Target: E2 family protein E, from Bacillota: MPLLEDDEQYLTEKGWRFEIHEEPERTLLVIKDYQLPSKFTLDMTDVLIIIPRLYPMNPLDMFWVRPEIRLKASGAYPQAADYFENYLGDRWQRFSRHYQWRPNIDSLESHLRVIQNSLERA

Starting antibody, heavy chain (HC) then light chain (LC), each numbered sequentially from its first residue: VH: EVQLVESGPALVKPTQTLTLTCSFSGFSLDTDGEMVSWIRQPPGKALEWLALIAYVLGKDYITYSSSLKTRLTISKDTSKSQVVLTMTNMDPVDTATYYCARLVFIQDTNAFVFDLWGRGTLVTVSS VL: QPVLTQPPSASGTPGQRVTISCSGSSSFIDANRISWYQQVPGTAPKLLIYGDDKRASGVPDRFSGSKSATSASLAISGLQSEDEADYYCAAFDSIGSDTTVFGGGTKLTVL

In silico complex, binder last:
Amino acid sequence: MPLLEDDEQYLTEKGWRFEIHEEPERTLLVIKDYQLPSKFTLDMTDVLIIIPRLYPMNPLDMFWVRPEIRLKASGAYPQAADYFENYLGDRWQRFSRHYQWRPNIDSLESHLRVIQNSLERA
Amino acid sequence: EVQLVESGPALVKPTQTLTLTCSFSGFSLDTDGEMVSWIRQPPGKALEWLALIAYVLGKDYITYSSSLKTRLTISKDTSKSQVVLTMTNMDPVDTATYYCARLVFIQDTNAFVFDLWGRGTLVTVSS
Amino acid sequence: QPVLTQPPSASGTPGQRVTISCSGSSSFIDANRISWYQQVPGTAPKLLIYGDDKRASGVPDRFSGSKSATSASLAISGLQSEDEADYYCAAFDSIGSDTTVFGGGTKLTVL
Repeated sequence: MPLLEDDEQYLTEKGWRFEIHEEPERTLLVIKDYQLPSKFTLDMTDVLIIIPRLYPMNPLDMFWVRPEIRLKASGAYPQAADYFENYLGDRWQRFSRHYQWRPNIDSLESHLRVIQNSLERA
Repeated sequence: EVQLVESGPALVKPTQTLTLTCSFSGFSLDTDGEMVSWIRQPPGKALEWLALIAYVLGKDYITYSSSLKTRLTISKDTSKSQVVLTMTNMDPVDTATYYCARLVFIQDTNAFVFDLWGRGTLVTVSS
Repeated sequence: QPVLTQPPSASGTPGQRVTISCSGSSSFIDANRISWYQQVPGTAPKLLIYGDDKRASGVPDRFSGSKSATSASLAISGLQSEDEADYYCAAFDSIGSDTTVFGGGTKLTVL
């Protein structure tokens, strides 16, 4: 399933490299080389967003990263980020983050903003 | 006010096609975010979800139970406020009470729930 | 396919507290909000709990829901004879197939 036109335009305007991987009932969007705050063990990682078929009625929720990241200072995984799942033949670190979704307002753009804020506050 | 009522044959012979109609009032399936499902329950057994029809961003979306999708067709007639379920090649194991139900998204929790159910219609599949 | 597992039966005496469990994979339980339905024999199911722990309108406060990493629970305190019914947990699969998953149901008997 292709991205919504506004979502694809947003990604392109921001200059992110991304891959679209279609599965029968959902789309896996991978943002490549996402820049990370300096407190993490890597400077960048890939970010996976799962886009369900009923999006934007069905929320965007959580995000996944590969390679895995830890906090430099403690060596620990960030809060609620110590579980891994298999997508696209690879093992991805899950960031369990939830927020109130508003189907007529929220979008890929607002979800990416939540992701950025989550990483900054981790 | 907001209601759903199932209708269709009480008795179907094996191999026949079942057609069920869900007549509803108080909402429309040409309004963004409105969703209806069919669920069945064999006598004394668990609820089994069958299909969903939803209207999102000006488009119809349809999903089916993966185990039954080759036998199911869901459609709507918005002018009649009806959703129609067709199930082919009926078998005695398909004997069940069939429900239609409204699925709603509750924004404060991000929950999808069936907030309103029809009374159900019993369909018996017998020679 | 995601599965929600419930015990097939539960029982209690009037005034006691009963809990009914609903188990699933960590990923499914984390991604999705759990709801609970009550079905009195011969009637359609009725929504009791949504969003893991919120009571639907008109549901007494002796019904409560909770969720952990791999399971959800429905608790009924102050058990009454009219609570004798079948109870189903359910969730909409928001990261998978856009389908609803029901648990197998629990028949609650009030002794």

The structures and the binding outcomes below are all computed, and none has been tested by experiment.

## HC Val56Trp with LC Asp30Gln

Problem: The starting design is the first incumbent, and two swaps are made in it. HC Val56, in CDR-H2, packs on target Met57; Val56Trp puts a large aromatic there. LC Asp30, in CDR-L1, forms a salt bridge with target Arg94 and hydrogen bonds to Ser96 and His98; Asp30Gln removes its charge. Where does the variant stand relative to the incumbent in binding the target?

Solution: Behind it, by prediction, so the starting design stays. Trp56 packs on target Met57 and Pro103, but Gln30 keeps only its packing on Arg94. Losing the negative charge beside Arg94 is a likely reason, though the paired swaps cannot be separated.

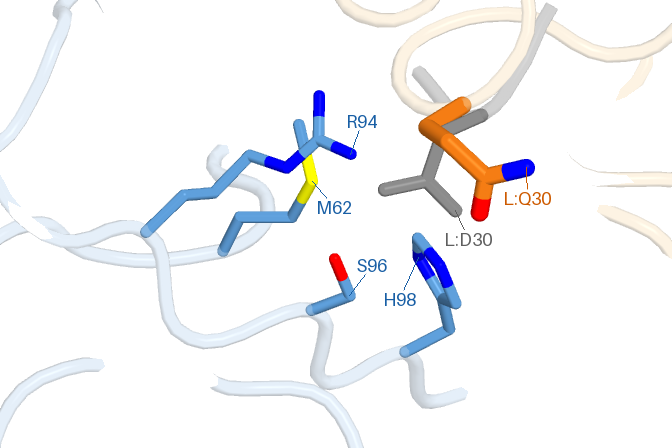
Close-up of LC Asp30Gln near target Met62, Arg94, Ser96 and His98, with the old side chain in gray, the new one in orange and the target's residues in blue. In every panel, a dashed line is a polar contact in that particular model; a bond that most other predictions lack is treated as absent in the text.

## LC Asp30Glu with LC Ser94Gly

Problem: LC Asp30 again starts with its salt bridge to target Arg94 and its bonds to Ser96 and His98; Asp30Glu keeps the charge on a longer side chain. LC Ser94, in CDR-L3, hydrogen-bonds through its backbone to target Asn58; Ser94Gly removes the side chain. Does binding rise?

Solution: Yes, it is predicted to rise, and the new incumbent carries Glu30 and Gly94. Glu30 still bonds to target Ser96 and His98 and packs on Met62 and Arg94, though the salt bridge is no longer seen. Gly94 now pairs backbone to backbone with target Arg53. Both changes fit the interface, but the gain cannot be assigned to either one.

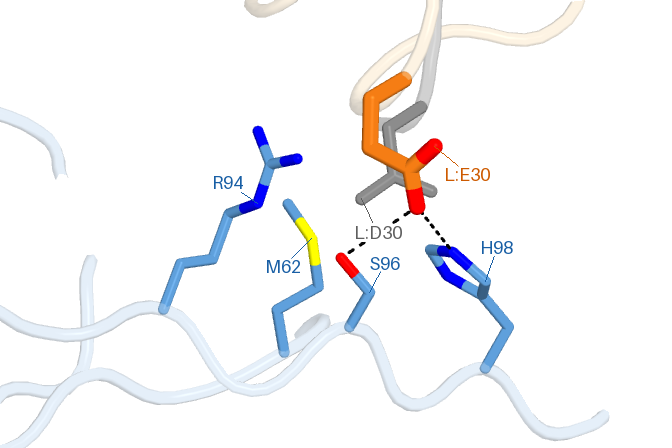
Close-up of LC Asp30Glu near target Met62, Arg94, Ser96 and His98.

## HC Met35Asn with LC Gly94Val

Problem: HC Met35, in CDR-H1, only grazes target Leu54; Met35Asn makes it polar. LC Gly94 holds its backbone pairing with target Arg53; Gly94Val adds a branched side chain. Up, down or flat: how does this variant affect binding?

Solution: Down, and by a wide margin in the prediction; the incumbent stays. Asn35 reaches target Met57, while Val94 makes only glancing contact with Pro52, Asn58 and Pro59. The backbone bonds to Arg53 from LC 94 and its neighbor Asp93 disappear. That loss may explain much of the drop, but the swaps are not separated.

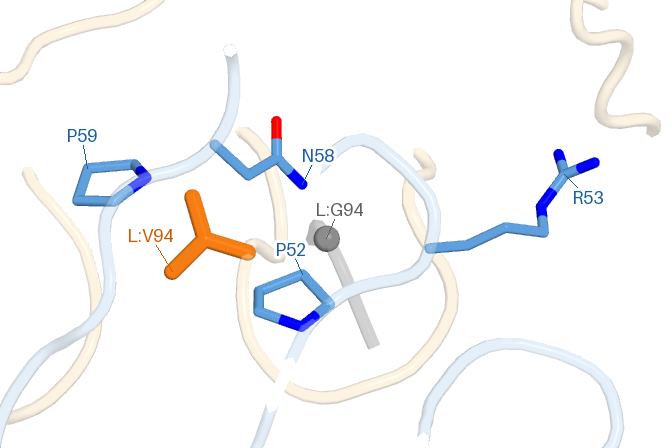
Close-up of LC Gly94Val near target Pro52, Arg53, Asn58 and Pro59.

## LC Glu30Asp with LC Gly94Phe

Problem: LC Glu30 packs on target Met62 and Arg94 and bonds to Ser96 and His98; Glu30Asp restores the shorter acid. LC Gly94 pairs with the backbone of target Arg53; Gly94Phe brings in an aromatic ring. Does binding to the target get worse or better?

Solution: Most likely neither: the variant is predicted to be about level, and the incumbent keeps Glu30 and Gly94. Asp30 regains the salt bridge with target Arg94 and still bonds to Ser96 and His98. Phe94 packs on Pro59 and Asp61 but gives up the Arg53 pairing, and HC Phe112 loses Met57. Gains and losses may simply cancel.

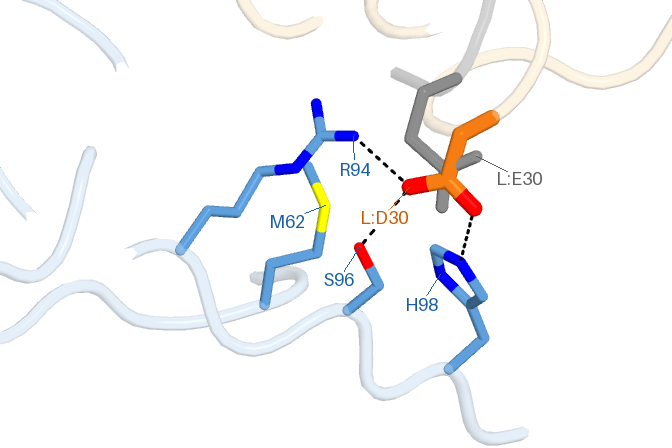
Close-up of LC Glu30Asp near target Met62, Arg94, Ser96 and His98.

## LC Asp98Glu

Problem: LC Asp98, in CDR-L3, only skims target Arg53 in the incumbent's model. Asp98Glu keeps the negative charge and lengthens the side chain. Where does the variant stand relative to the incumbent?

Solution: Ahead of it, by prediction, and Glu98 joins Glu30 and Gly94 in the new incumbent. Glu98 packs on target Pro52, Arg53 and Leu54, and its side chain hydrogen-bonds to Asn58 and to the backbone of Arg53 and Leu54. The longer acid probably reaches these partners more readily. This swap is made alone, so the predicted gain belongs to it.

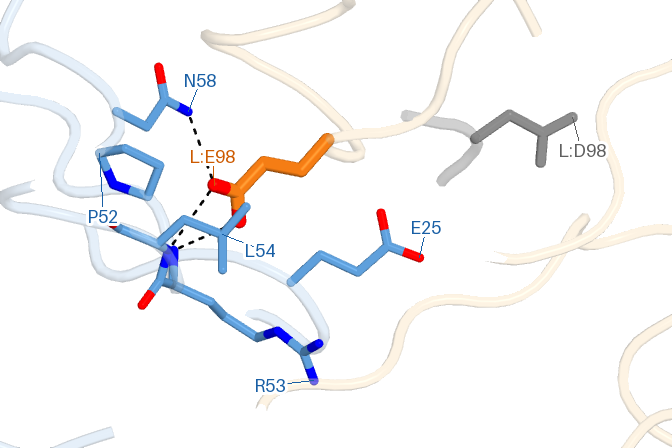
Close-up of LC Asp98Glu near target Glu25, Pro52, Arg53, Leu54 and Asn58, with the old binder laid onto the new pose.

## LC Glu30Asp with LC Glu98Tyr

Problem: LC Glu30 now packs on target Arg94 and Ser96 and bonds to His98; Glu30Asp shortens it. LC Glu98 holds target Pro52, Arg53, Leu54 and Asn58, as just described; Glu98Tyr trades its charge for an aromatic ring. Does binding rise?

Solution: No, it is predicted to fall far, and the incumbent stays. Asp30 regains its salt bridge with target Arg94. Tyr98 packs on Glu25, Pro52, Arg53 and Leu54 and bonds to the backbone of Glu25 and Arg53, but loses Asn58. Losing the negative charge beside Arg53 is a plausible cause, since Asp30 itself looks well placed.

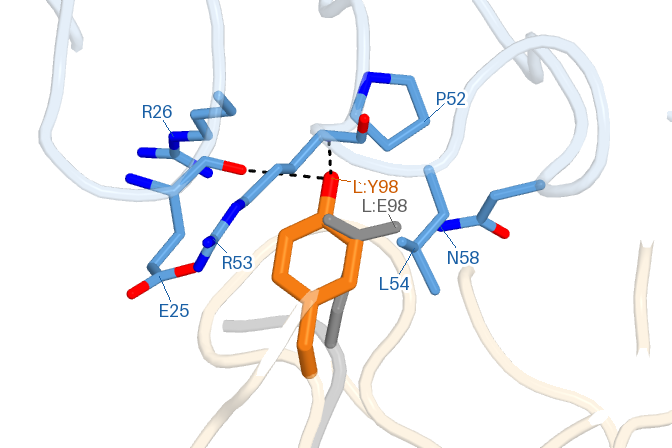
Close-up of LC Glu98Tyr near target Glu25, Arg26, Pro52, Arg53, Leu54 and Asn58.

## HC Phe105Tyr with LC Glu98Gln

Problem: HC Phe105, in CDR-H3, packs on target Met57, Pro59, Trp101 and Pro103; Phe105Tyr adds a hydroxyl. LC Glu98 keeps its contacts with Pro52, Arg53, Leu54 and Asn58; Glu98Gln is similar in size but neutral. Up, down or flat?

Solution: Down, according to the model, and the incumbent stays. Tyr105 bonds to the backbone of target Trp101 and still packs on Met57, Pro59 and Pro103. Gln98 keeps its bonds to the backbone of Arg53 and Leu54 and adds one to Glu25, but loses Asn58. The missing charge at LC 98 may matter, though Tyr105 could share the blame.

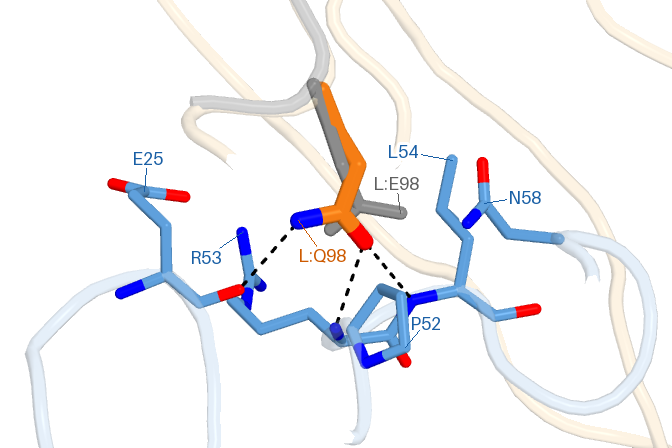
Close-up of LC Glu98Gln near target Glu25, Pro52, Arg53, Leu54 and Asn58.

## HC Leu52Phe with HC Phe105Leu

Problem: HC Leu52, in CDR-H2, makes slight contact with target Leu54; Leu52Phe enlarges it. HC Phe105 packs on target Met57, Pro59, Trp101 and Pro103; Phe105Leu replaces the ring with a smaller aliphatic side chain. Does binding get worse or better?

Solution: Much worse, most likely, so the incumbent stays. Phe52 packs on target Leu54, but Leu105 keeps only Met57, and nearby HC Gln107 loses its contacts with Gln100, Trp101 and Arg102. LC Glu98 gains a salt bridge with Arg53, evidently without making up the difference. Leu105 is probably too small to cover what Phe105 covers, though Phe52 may also contribute.

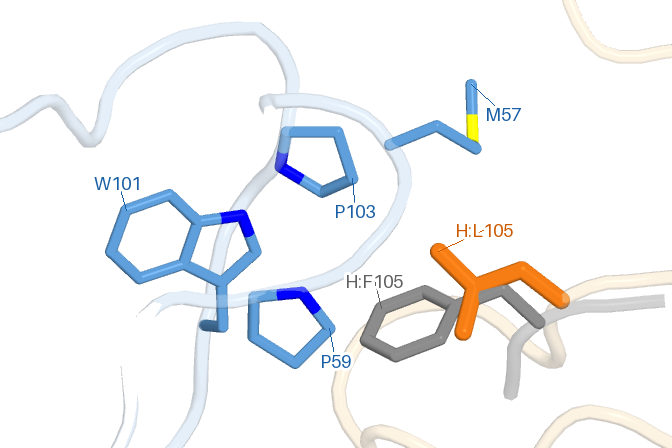
Close-up of HC Phe105Leu near target Met57, Pro59, Trp101 and Pro103.

## HC Val56Thr with HC Phe112Tyr

Problem: HC Val56 packs on target Leu54 and Met57; Val56Thr makes it more polar. HC Phe112, in CDR-H3, packs on target Met57, Asn58 and Pro59; Phe112Tyr adds a hydroxyl. Where does the variant stand relative to the incumbent?

Solution: Far behind it, by prediction, and the incumbent stays. Thr56 keeps target Met57 but loses Leu54. Tyr112 bonds to the backbone of Met57 and packs on Asn58, but no longer on Pro59. Both swaps put polarity against a greasy patch, which may be the trouble; this variant cannot say which costs more.

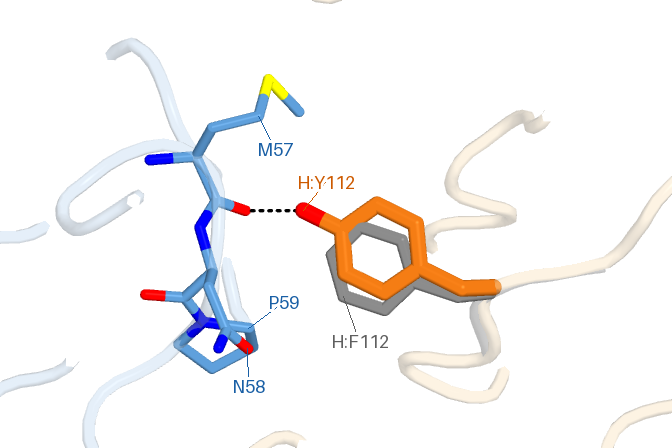
Close-up of HC Phe112Tyr near target Met57, Asn58 and Pro59.

## HC Tyr61Phe

Problem: HC Tyr61, in CDR-H2, packs on target Arg53 and Leu54. Tyr61Phe removes only the hydroxyl. Does binding rise?

Solution: No, it is predicted to stay flat, and the incumbent keeps Tyr61. Phe61 packs on the same two target residues. The ring seems to do the work here, with the hydroxyl adding little.

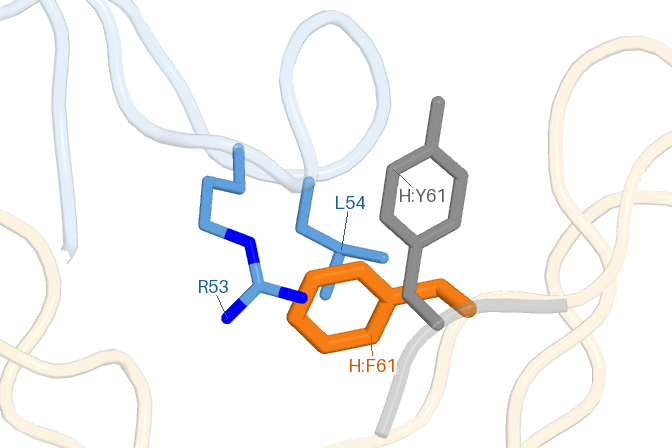
Close-up of HC Tyr61Phe near target Arg53 and Leu54.

## HC Phe105Tyr with LC Glu98Pro

Problem: HC Phe105 packs on target Met57, Pro59, Trp101 and Pro103, and Phe105Tyr returns. LC Glu98 still packs on Pro52, Arg53 and Leu54 and bonds to Asn58 and the backbone of Arg53 and Leu54; this time the swap is Glu98Pro. Up, down or flat?

Solution: Down, and far down in the prediction; the incumbent stays. Tyr105 makes the same contacts as in its pairing with Gln98. Pro98 packs on target Glu25, Arg53 and Leu54 but has no hydrogen bonds. With Tyr105 common to both variants, the deeper predicted drop points to Pro98 being worse than Gln98, probably because its side chain has no polar group.

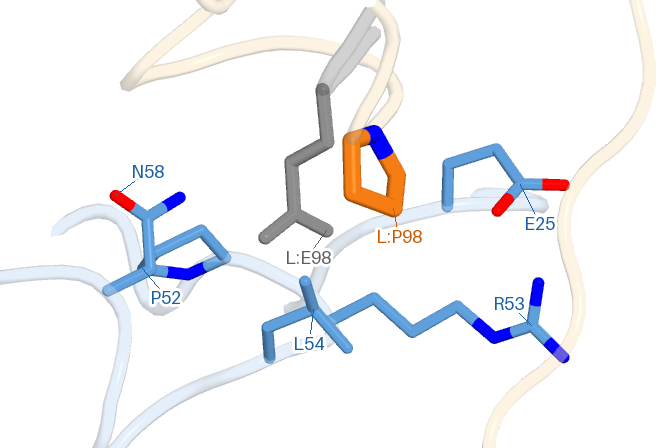
Close-up of LC Glu98Pro near target Glu25, Pro52, Arg53, Leu54 and Asn58.

## LC Gly94Tyr with LC Ile95Val

Problem: LC Gly94 now hydrogen-bonds through its backbone to target Asn58; Gly94Tyr adds a large polar aromatic. LC Ile95, in CDR-L3, packs on target Ile50 and bonds through its backbone to Arg26; Ile95Val trims it slightly. Does binding get worse or better?

Solution: Much worse, most likely, and the incumbent stays. Yet Tyr94 keeps the backbone bond, packs on target Asn58, Pro59 and Asp61, and bonds to Asp61. Val95 packs on Ile50, Met62 and Trp64, losing only the bond to Arg26. These contacts do not explain so large a drop.

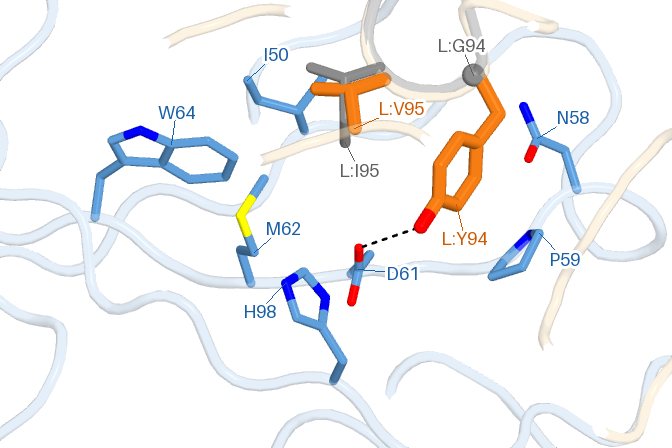
Close-up of LC Ile95Val and LC Gly94Tyr near target Ile50, Asn58, Pro59, Asp61, Met62, Trp64 and His98.

## HC Leu52Arg with LC Glu98Ser

Problem: HC Leu52 lies lightly against target Leu54; Leu52Arg makes it long and positive. LC Glu98 packs on target Pro52, Arg53 and Leu54 and bonds to Asn58 and the backbone of Arg53 and Leu54; Glu98Ser leaves a short, neutral side chain. Where does the variant stand relative to the incumbent?

Solution: Far behind, in the model's estimate, so the incumbent stays. Arg52 packs on target Leu54, while Ser98 is left with only faint contacts and no hydrogen bonds. Ser98 is probably too short to replace Glu98, though Arg52 may also do harm.

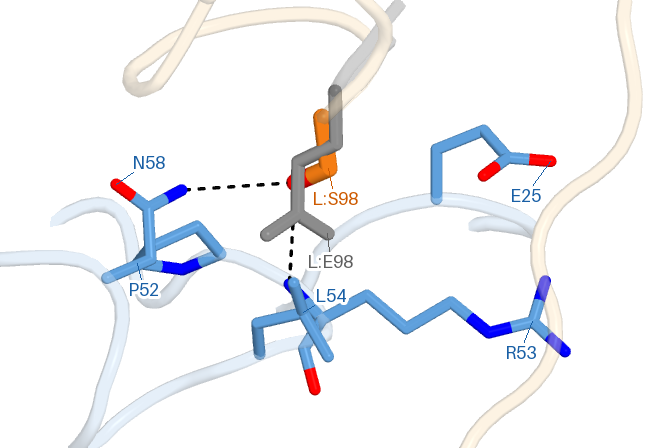
Close-up of LC Glu98Ser near target Glu25, Pro52, Arg53, Leu54 and Asn58.

## HC Phe112Tyr with LC Ser97Arg

Problem: HC Phe112 packs on target Met57, Asn58 and Pro59, and Phe112Tyr is tried again. LC Ser97, in CDR-L3, just brushes target Glu25; Ser97Arg offers it a positive charge. Does binding rise?

Solution: No, it is predicted to stay about flat, and the incumbent stays. Tyr112 bonds to the backbone of target Met57 and packs on Met57 and Asn58, while Arg97 packs on Glu25. Tyr112 is tolerated here, which casts more suspicion on Thr56 in the earlier pairing, unless Arg97 is hiding a cost.

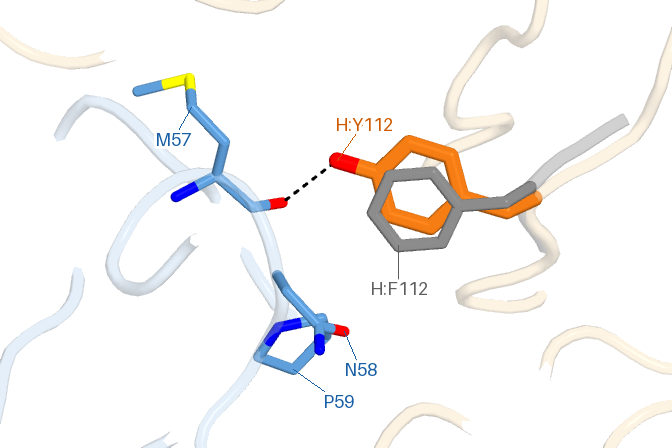
Close-up of HC Phe112Tyr near target Met57, Asn58 and Pro59.

## HC Gln107Gly with LC Glu30Asp

Problem: HC Gln107, in CDR-H3, packs on target Gln100, Trp101 and Arg102 and bonds through its backbone to Gln100; Gln107Gly removes the side chain. LC Glu30 packs on target Arg94 and Ser96 and bonds to His98; Glu30Asp shortens the acid. Up, down or flat?

Solution: Up, by prediction, and the variant becomes the incumbent with Gly107, Asp30, Gly94 and Glu98. Gly107 keeps the backbone bond to target Gln100, and Asp30 forms a salt bridge with Arg94 and bonds to Ser96 and His98. The Gln107 side chain may be dispensable, but the two swaps share the credit.

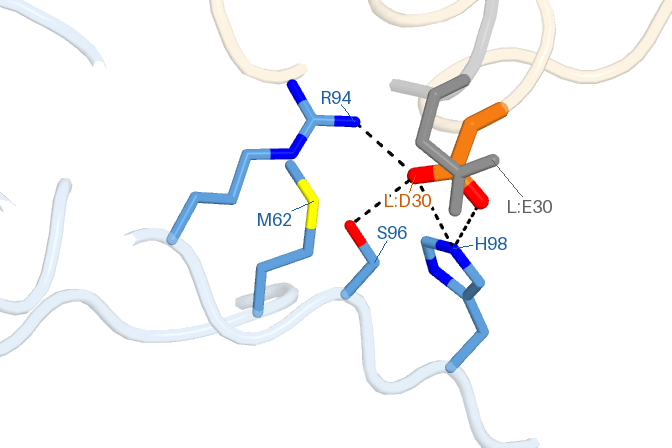
Close-up of LC Glu30Asp near target Met62, Arg94, Ser96 and His98.

## What this target wants

This last incumbent is the overall best, predicted to bind far better than the start. It differs from the start by HC Gln107Gly, LC Ser94Gly and LC Asp98Glu: VH: EVQLVESGPALVKPTQTLTLTCSFSGFSLDTDGEMVSWIRQPPGKALEWLALIAYVLGKDYITYSSSLKTRLTISKDTSKSQVVLTMTNMDPVDTATYYCARLVFIGDTNAFVFDLWGRGTLVTVSS VL: QPVLTQPPSASGTPGQRVTISCSGSSSFIDANRISWYQQVPGTAPKLLIYGDDKRASGVPDRFSGSKSATSASLAISGLQSEDEADYYCAAFDGIGSETTVFGGGTKLTVL

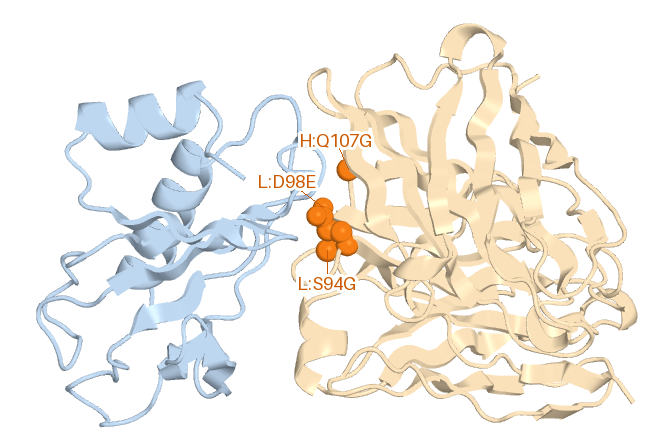
The whole final complex, with the target in pale blue, the binder in pale orange and the side chains that differ from the start as orange spheres.

The clearest lesson is at LC 98. The predictions favor Glu, which meets target Arg53, Leu54 and Asn58; Asp is weaker when compared alone, and every variant with Tyr, Gln, Pro or Ser falls, though each carries a second swap. At LC 30, keep an acid for target Arg94, Ser96 and His98. Asp and Glu both appear in improved designs, while neutral Gln appears only in a weaker one.

At LC 94, Gly is the favored choice. Phe comes out level in its pairing, and Val and Tyr sit in variants that fall far, so bulk there is a risk rather than a proven fault.

On the heavy chain, the predictions favor greasy side chains against target Leu54, Met57 and Pro59. Keep Phe at HC 105 and Val at HC 56, since every variant that changes them falls, always with a partner swap. Leave HC Met35 and Leu52 alone for the same reason. An aromatic ring suits HC 61, with or without its hydroxyl, and HC 112 may accept Tyr. At HC 107, Gly appears sufficient, because its backbone still bonds to target Gln100.